Student: The target is a regulatory protein from Actinomycetes, and the binder is a nanobody.
Target sequence: MRLLIDVSQVSFTVSREAEPKNDQNGVQRMDRNTKEPLFAVQLVAVDEGGAEVINVTVAGAVPPKVAKGQPVSPAELQAIPWAQNGRNGTAYRAKSITPVSTGTASGKSSGAAAS
Starting nanobody: QVQLVESGGGSVQAGGSLRLSCAASGNTSSVNIYGWFRQAPGKEREGVAALHLRLNYAYYADSVKGRFTVSLDNAKNTVYLQMNSLKPEDTALYYCAATQRLLVSDPLGPEKYKYWGQGTQVTVSA

Modelled complex:
């Protein structure tokens, strides 16, 4: 079950760059439909409720070109709830992960706050 | 800014049923996940059920699957935990919790929740 989730109020920053997503034998997994290799990117997701580290799977001929610490946008983020062996969790998949420009540059304060 | 008040606890014989209620007030539109937790004396607080409002998906601890159901009445801002086929080991103080986090990898983890009720006691006798 893949559930599309609206992340318009969430900011994402790369905490670990793209790595091949491998099976238990170390062989890179492939998308069943497109036959493209799968990659995992680790993101820090921040919203009003705090921060969460998630691993997001994306398919593509090449890994997403994203760098540690870079703000990014996952397109069409899907949550995939799972329950196995007494454990529960949620896996994540996106159509793509692309850099975004940082928000408004606010660090240009005068450096003097006289009152 | 979310207040949670549990009710519906009590004493029941094994095999019985109870429905817990959690009335939510304040900035409830910001809540993405409601959770039910329980704590028996001398034990750690554990997650029982969680309802992700944006996914419309419910998570359950293995020990309660098939017996407990979590739900929300949007009109009343009230979260319910229907508990059927109760066992003595279900005896605990039950808490309602809420989080504004949208993305949570372990929704039954109590550390993921910012807002907590005071709890309601459930006692199941043999």
């Amino acid at each position: 079950m893949r559930l599309l989730i609206d992340v318009s109020q969430v900011s994402f920053t790369v905490s670990r760059e793209a790595e091949p997503k491998n099976d238990q034998n170390g062989v890179q997994r492939m998308d069943r439909n497109t036959k493209e290799p799968l990659f995992a990117v680790q993101l820090v997701a921040v919203d009003e409720g705090g921060a969460e580290v998630i691993n997001v799977t994306v398919a593509g001929a090449v890994p997403p070109k994203v760098a540690k610490g870079q703000p990014v946008s996952p397109a069409e983020l899907q949550a995939i709830p799972w329950a196995q062996n007494g454990r529960n969790g949620t896996a994540y998949r996106a159509k793509s992960i692309t850099p975004v420009s940082t928000g408004t540059a606010s660090g240009k304060s005068s450096g003097a706050a006289a009152s | 800014q979310v207040q949670l008040v549990e009710s519906g606890g009590g004493s029941v014989q094994a095999g019985g049923s109870l429905r817990l209620s959690c009335a939510a007030s304040g900035n409830t539109s910001s809540v993405n996940i409601y959770g039910w937790f329980r704590q028996a004396p001398g034990k750690e607080r554990e997650g029982v059920a969680a309802l992700h409002l944006r996914l419309n998906y419910a998570y359950y601890a293995d020990s309660v699957k098939g017996r407990f159901t979590v739900s929300l009445d949007n009109a009343k801002n009230t979260v319910y935990l229907q508990m059927n086929s109760l066992k003595p080991e279900d005896t605990a103080l039950y808490y309602c919790a809420a989080t504004q986090r949208l993305l949570v990898s372990d929704p039954l983890g109590p550390e993921k929740y910012k807002y907590w009720g005071q709890g309601t006691q459930v006692t199941v006798s043999a």
All structures and outcomes here are computed, not measured, so experiments could turn out differently.

Student: The first edit is L55N, in CDR2, counting residues straight along the chain. It trades a greasy side chain for a polar one of similar size. How does it compare with the starting design, our first parent?

Tutor: The predicted effect is strongly negative, so the parent stays. In the parent, the binder's Leu55 packs against Leu3, Ile5 and Ala79 of the target, all nonpolar. With Asn55 the model no longer settles on a confident complex, so no new contacts can be read. A likely reason is that a polar amide is a poor match for that greasy surface.

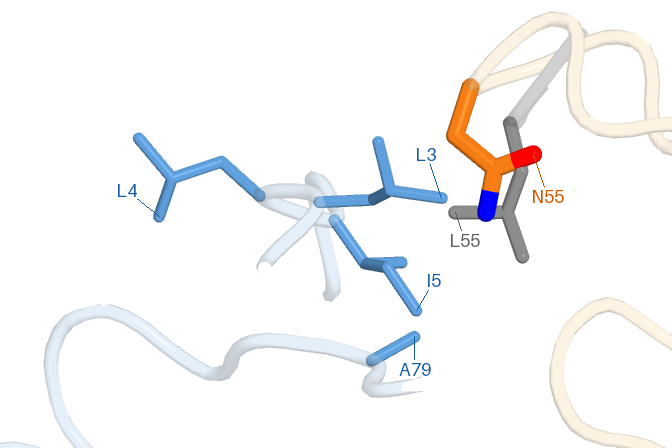
L55N close-up, with the old side chain in gray, the new one in orange and target residues Leu3, Leu4, Ile5 and Ala79 in blue. Dashes in these pictures mark polar contacts in a single prediction; the description keeps to bonds found in a majority of the models.

Student: Next is L103R, in CDR3. Leucine gives way to a long, positively charged side chain. What happens?

Tutor: This variant ranks far lower, and the parent is kept. Leu103 of the binder sits among the target's Ile5, Phe12, Leu77 and Tyr92. Once Arg103 replaces it, the predicted complex loses its confident arrangement. The probable problem is placing a charge where the surroundings are mostly nonpolar.

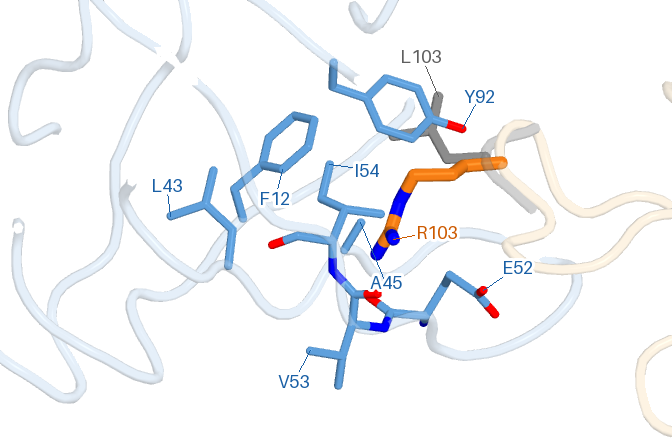
L103R, laid onto the parent's pose, with target residues Phe12, Leu43, Ala45, Glu52, Val53, Ile54 and Tyr92.

Student: Q100N is also in CDR3. It keeps the amide but shortens the side chain. Does that matter?

Tutor: Hardly at all: the predicted effect is neutral, and the parent stays. Gln100 only grazes the target's Asp47, Glu48 and Gly49, and Asn100 does the same. With so little contact to begin with, a shorter amide probably has little to lose.

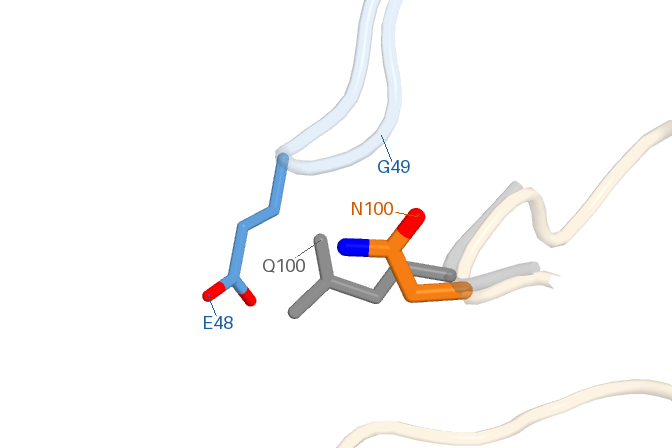
Q100N beside target residues Glu48 and Gly49.

Student: Back to CDR2 with L55W. This time the side chain stays hydrophobic but becomes much larger and aromatic.

Tutor: It ranks far lower than the parent, which is retained. The contacts alone don't explain it, because Trp55 still packs on Leu3, Ile5 and Ala79, just as Leu55 does. The extra bulk may be hard to accommodate, but that is only an inference.

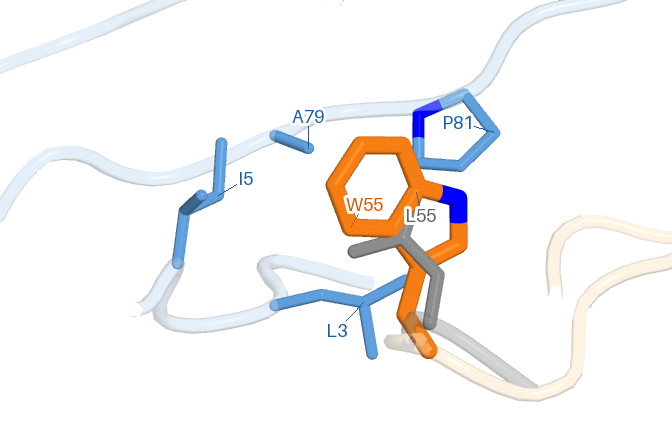
L55W with target residues Leu3, Ile5, Ala79 and Pro81.

Student: What about S30A in CDR1, which removes a small hydroxyl?

Tutor: No real change is predicted, so the parent remains. Ser30 has no steady contact with the target in this parent, and neither does Ala30. The hydroxyl seems to contribute little in this context.

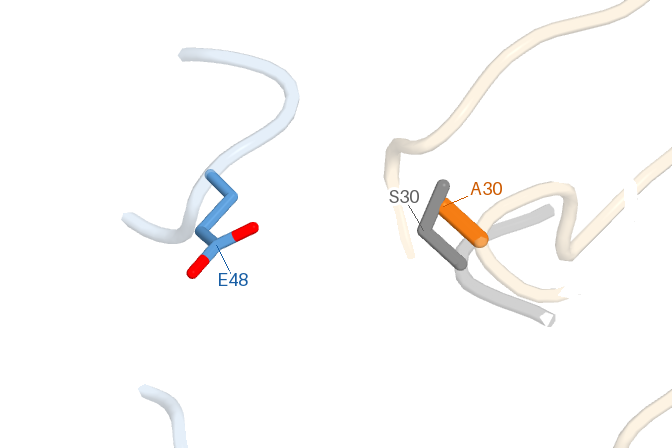
S30A near target residue Glu48.

Student: Y57A is in CDR2 and cuts a large aromatic ring down to a methyl group. How does the variant fare?

Tutor: The predicted effect is strongly negative, and the parent stays. Tyr57 packs on Met1, Leu3 and Pro81 of the target, whereas Ala57 reaches only Pro81. The lost contact surface is a plausible cause.

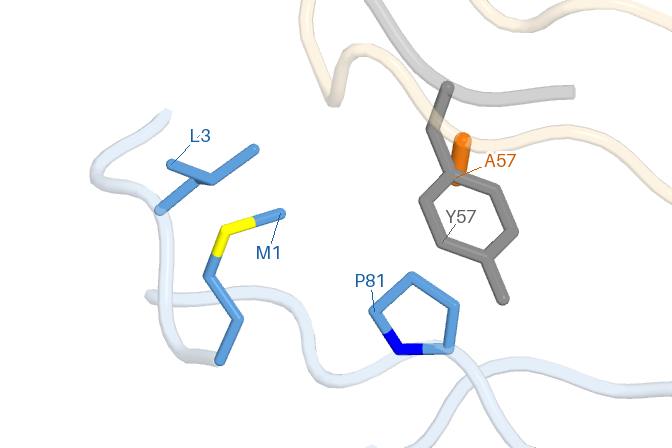
Y57A with target residues Met1, Leu3 and Pro81.

Student: Position 100 comes up again with Q100T, which swaps the amide for a smaller, branched side chain.

Tutor: It ranks about level with the parent, which is kept. Thr100 still brushes Asp47 and Gly49 but no longer touches Glu48. As that contact was slight, losing it probably costs little.

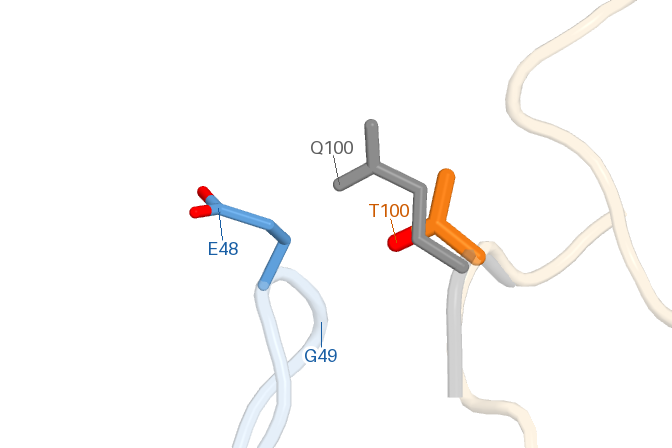
Q100T beside target residues Glu48 and Gly49.

Student: S105T, in CDR3, keeps the hydroxyl and adds a methyl group. What is its outcome?

Tutor: The predicted effect is positive, so S105T is carried forward and the variant becomes the new parent. The backbone of residue 105 hydrogen-bonds to the target's Glu52 and pairs with the backbone of Thr90, and both links survive the edit. Thr105 also gains a side-chain hydrogen bond to Glu52. That added polar contact may account for the better rank.

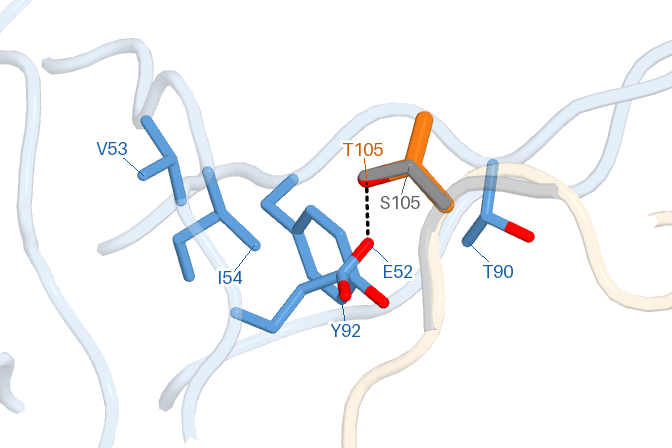
S105T with target residues Glu52, Val53, Ile54, Thr90 and Tyr92.

Student: On this new parent comes Y57Q. Glutamine is longer than alanine, but it is polar and has no ring.

Tutor: It ranks far lower, and the S105T parent stays. Tyr57 touches the target's Met1, Leu3 and Pro81, while Gln57 keeps only Pro81. Contacts also vanish nearby: Leu55 with Ile5, Tyr59 with Pro81, and Leu108 with Asn88. Like alanine, glutamine offers no aromatic surface, which probably matters here.

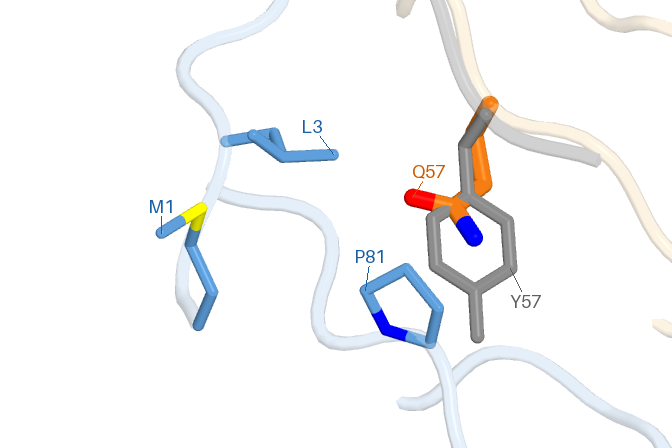
Y57Q with target residues Met1, Leu3 and Pro81.

Student: L103Q puts a polar side chain without a charge at the CDR3 position where arginine was tried.

Tutor: The predicted effect is again strongly negative, and the parent holds. Leu103 packs among Ile5, Phe12, Leu77 and Tyr92 of the target, but with Gln103 the model finds no arrangement it is sure of. Since neutral glutamine does badly as well as charged arginine, polarity itself is the likelier problem.

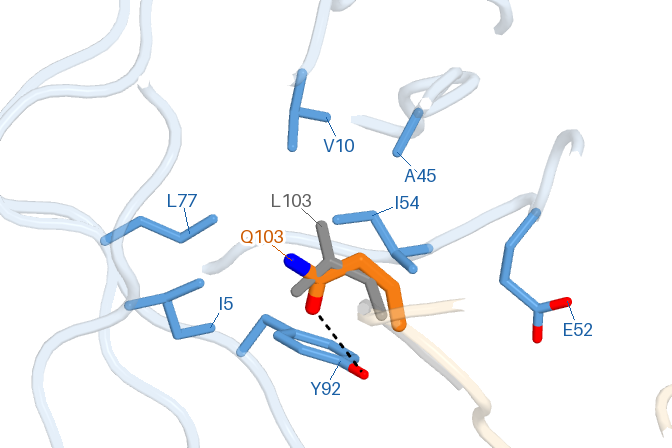
L103Q with target residues Ile5, Val10, Ala45, Glu52, Ile54, Leu77 and Tyr92.

Student: For L55Y, the CDR2 leucine becomes aromatic, though smaller than tryptophan and with a hydroxyl.

Tutor: This one is predicted to be neutral, and the parent stays. Tyr55 keeps the packing on the target's Leu3, Ile5 and Ala79. Elsewhere, the backbone of Thr105 gains a hydrogen bond to Thr90, while Leu102 loses Val7 and Leu103 loses Leu77. These gains and losses may roughly cancel.

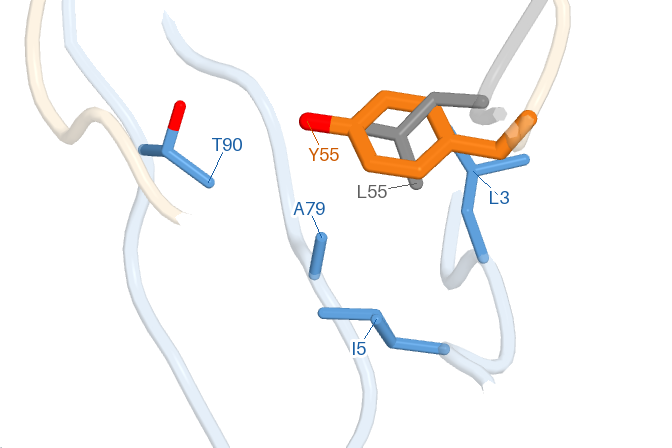
L55Y with target residues Leu3, Ile5, Ala79 and Thr90.

Student: R101K, in CDR3, exchanges one positively charged side chain for another. Does the predicted rank move?

Tutor: It ranks higher, so R101K joins S105T in a new parent. Arg101 forms a salt bridge with the target's Glu52, packs on Gly49 and hydrogen-bonds to the backbones of Gly49 and Ala51. Lys101 gives up the hydrogen bond to Gly49 but keeps the rest. Around it, Thr105 now packs on Ile54 and Lys112 on Glu52. Those neighboring contacts may outweigh the loss, though the contacts alone can't settle it.

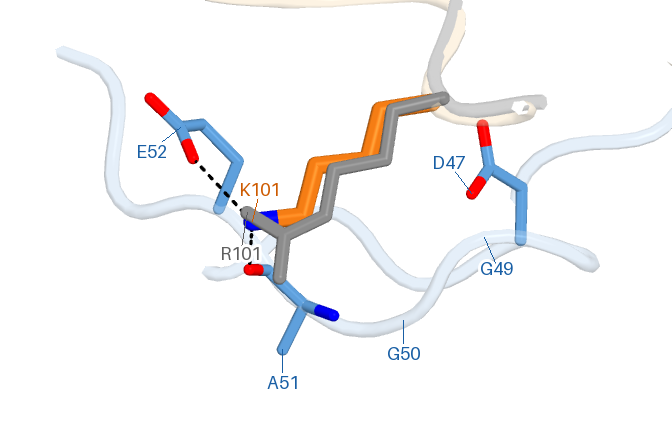
R101K with target residues Asp47, Gly49, Gly50, Ala51 and Glu52.

Student: Y59R, in CDR2, replaces an aromatic ring with a flexible, charged chain.

Tutor: The predicted effect is negative, so the parent stays. Tyr59 packs on the target's Pro81 and hydrogen-bonds to Thr90. Arg59 turns to other partners, packing on Asn88 and hydrogen-bonding to the backbone of Gly89. The backbone of Thr105 gains a bond to Thr90, but its side chain loses Glu52, Leu55 loses Ala79, and the Tyr60 backbone loses its bond to Asn88. The new contacts apparently don't make up for the old ones.

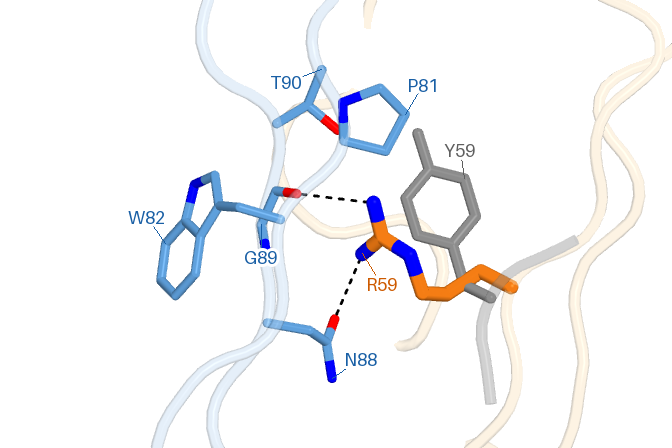
Y59R with target residues Pro81, Trp82, Asn88, Gly89 and Thr90.

Student: Position 100 returns with Q100L, which replaces the amide with a purely hydrophobic side chain.

Tutor: It ranks higher, and Q100L is carried forward with S105T and R101K. In this parent Gln100 packs on the target's Glu48 and hydrogen-bonds to it. Leu100 keeps only the packing, yet Ser30 in CDR1 picks up a hydrogen bond to Glu48. Perhaps that new bond compensates for the lost one, but why the variant comes out ahead isn't clear from the contacts.

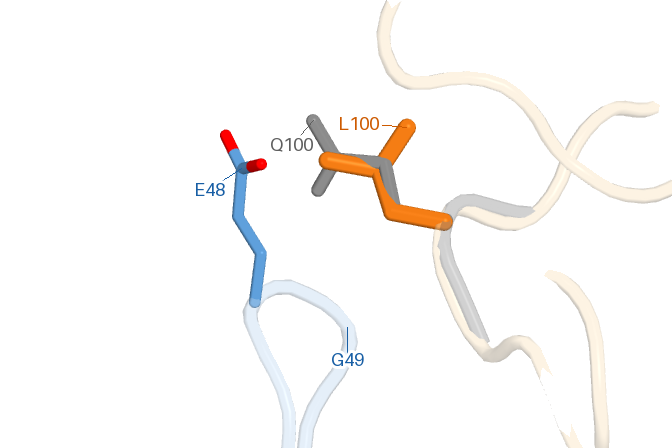
Q100L with target residues Glu48 and Gly49.

Student: Y59L takes the CDR2 tyrosine to a hydrophobic side chain with neither ring nor hydroxyl.

Tutor: The variant ranks lower, and the parent is unchanged. Leu59 loses both the packing on the target's Pro81 and the hydrogen bond to Thr90, and packs on Asn88 instead. Lys101 gains Gly50, but Leu55 loses Ala79, Tyr57 loses Met1, and the Tyr60 backbone again loses Asn88. Leucine cannot form the side-chain hydrogen bond that tyrosine does, which may be part of the cost.

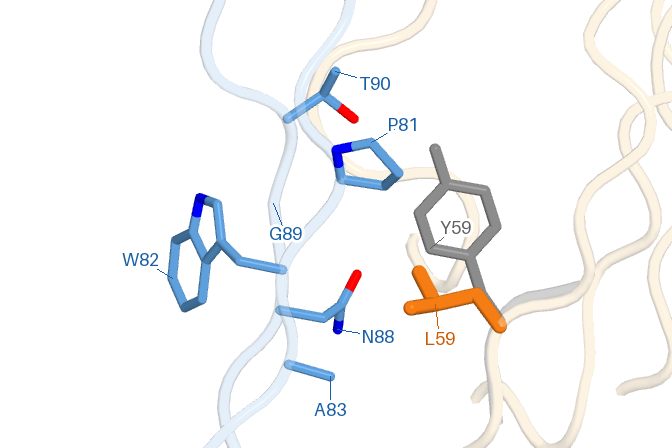
Y59L with target residues Pro81, Trp82, Ala83, Asn88, Gly89 and Thr90.

Student: V104T, in CDR3, is a swap between side chains of similar shape, one nonpolar and one with a hydroxyl.

Tutor: The predicted rank is about the same, and the parent stays. Residue 104 touches the target through its backbone, which hydrogen-bonds to Tyr92 before and after the edit. Leu103 does lose Val7, and Thr105 loses its side-chain bond to Glu52, without a clear penalty. The preserved backbone link may help explain the tolerance.

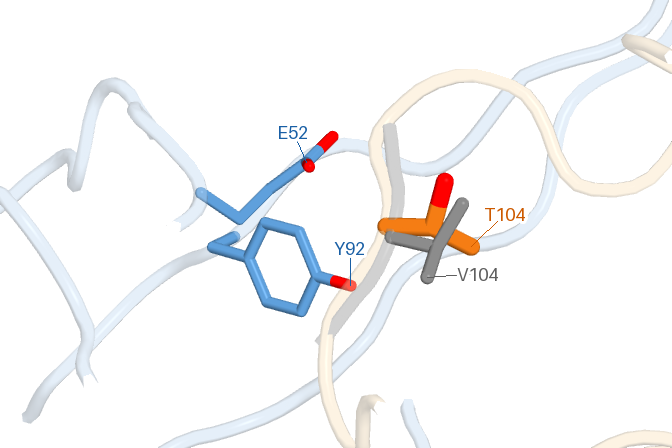
V104T with target residues Glu52 and Tyr92.

Student: K101M removes the positive charge from CDR3 position 101 but keeps a long side chain. What then?

Tutor: The predicted effect is neutral, so the parent remains. Lys101's salt bridge with the target's Glu52 and its hydrogen bond to the Ala51 backbone both go. Met101 instead packs across Gly49, Gly50, Ala51 and Glu52. Lys112 gains a hydrogen bond to the Ala51 backbone, and Thr105 a backbone one to Thr90, while Ser30 loses Glu48 and Leu103 loses Val7 and Ile54. Broader packing may offset the missing charge.

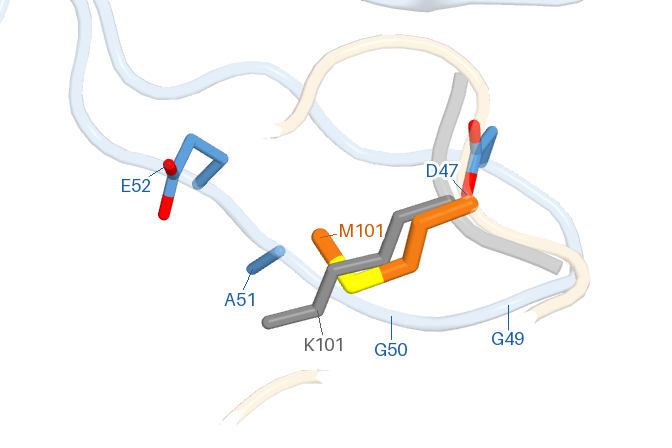
K101M with target residues Asp47, Gly49, Gly50, Ala51 and Glu52.

Student: And L100Y, which puts an aromatic ring with a hydroxyl at position 100?

Tutor: It ranks level with the parent, which stays. Tyr100 packs on the target's Glu48, as Leu100 does. The unchanged contact fits the unchanged rank.

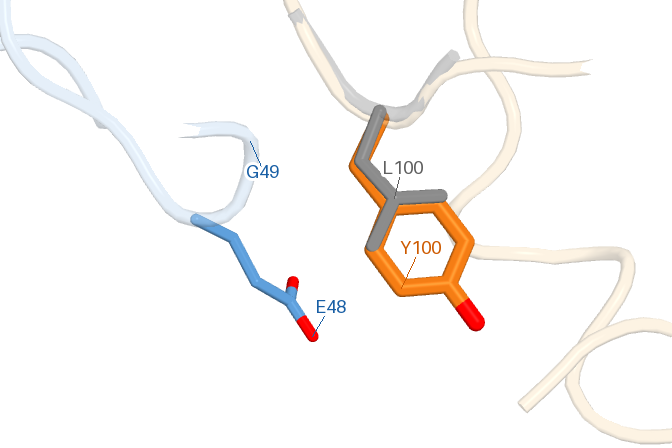
L100Y with target residues Glu48 and Gly49.

Student: So which design is the overall best?

Tutor: It is the parent carrying S105T, R101K and Q100L, which is predicted to rank far higher than the starting design.
Best design: QVQLVESGGGSVQAGGSLRLSCAASGNTSSVNIYGWFRQAPGKEREGVAALHLRLNYAYYADSVKGRFTVSLDNAKNTVYLQMNSLKPEDTALYYCAATLKLLVTDPLGPEKYKYWGQGTQVTVSA

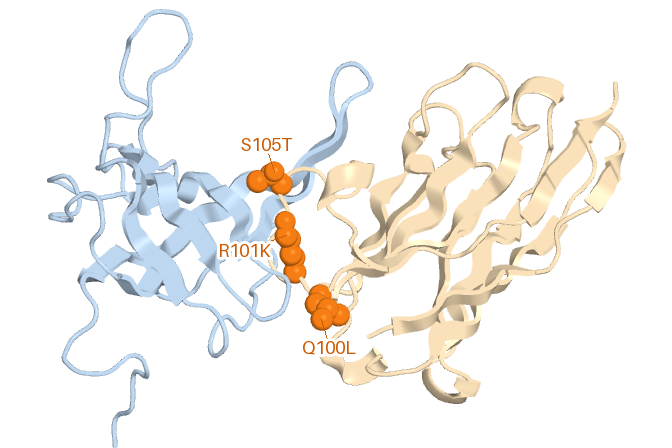
The whole final complex, with the target in pale blue, the binder in pale orange and the side chains that differ from the start as orange spheres.

Student: What does this target want from a binder?

Tutor: The predictions favor a hydrophobic core flanked by polar contacts. At position 103, keep leucine against Ile5, Phe12, Leu77 and Tyr92, and avoid arginine or glutamine. At 55, leucine or tyrosine suits Leu3, Ile5 and Ala79, while asparagine and tryptophan rank far lower.

Tyrosine is the best choice tried at both 57 and 59. At 57 it covers Met1, Leu3 and Pro81, which alanine and glutamine do not. At 59 it combines packing on Pro81 with a hydrogen bond to Thr90, and neither arginine nor leucine replaces that pair.

Near Glu52, threonine is favored over serine at 105, and lysine over arginine at 101. Charge at 101 isn't strictly required, since methionine ranks level with lysine. Lys112 also forms a salt bridge with Glu52, but it was never varied, so its importance is untested.

The edge near Glu48 is more forgiving. At 100, leucine outranks glutamine and tyrosine matches leucine, while asparagine and threonine merely equal glutamine. The single edits tried at 30 and 104 are neutral too, though S30A was tried before Ser30 showed its bond to Glu48, so that tolerance may not carry over to the final design.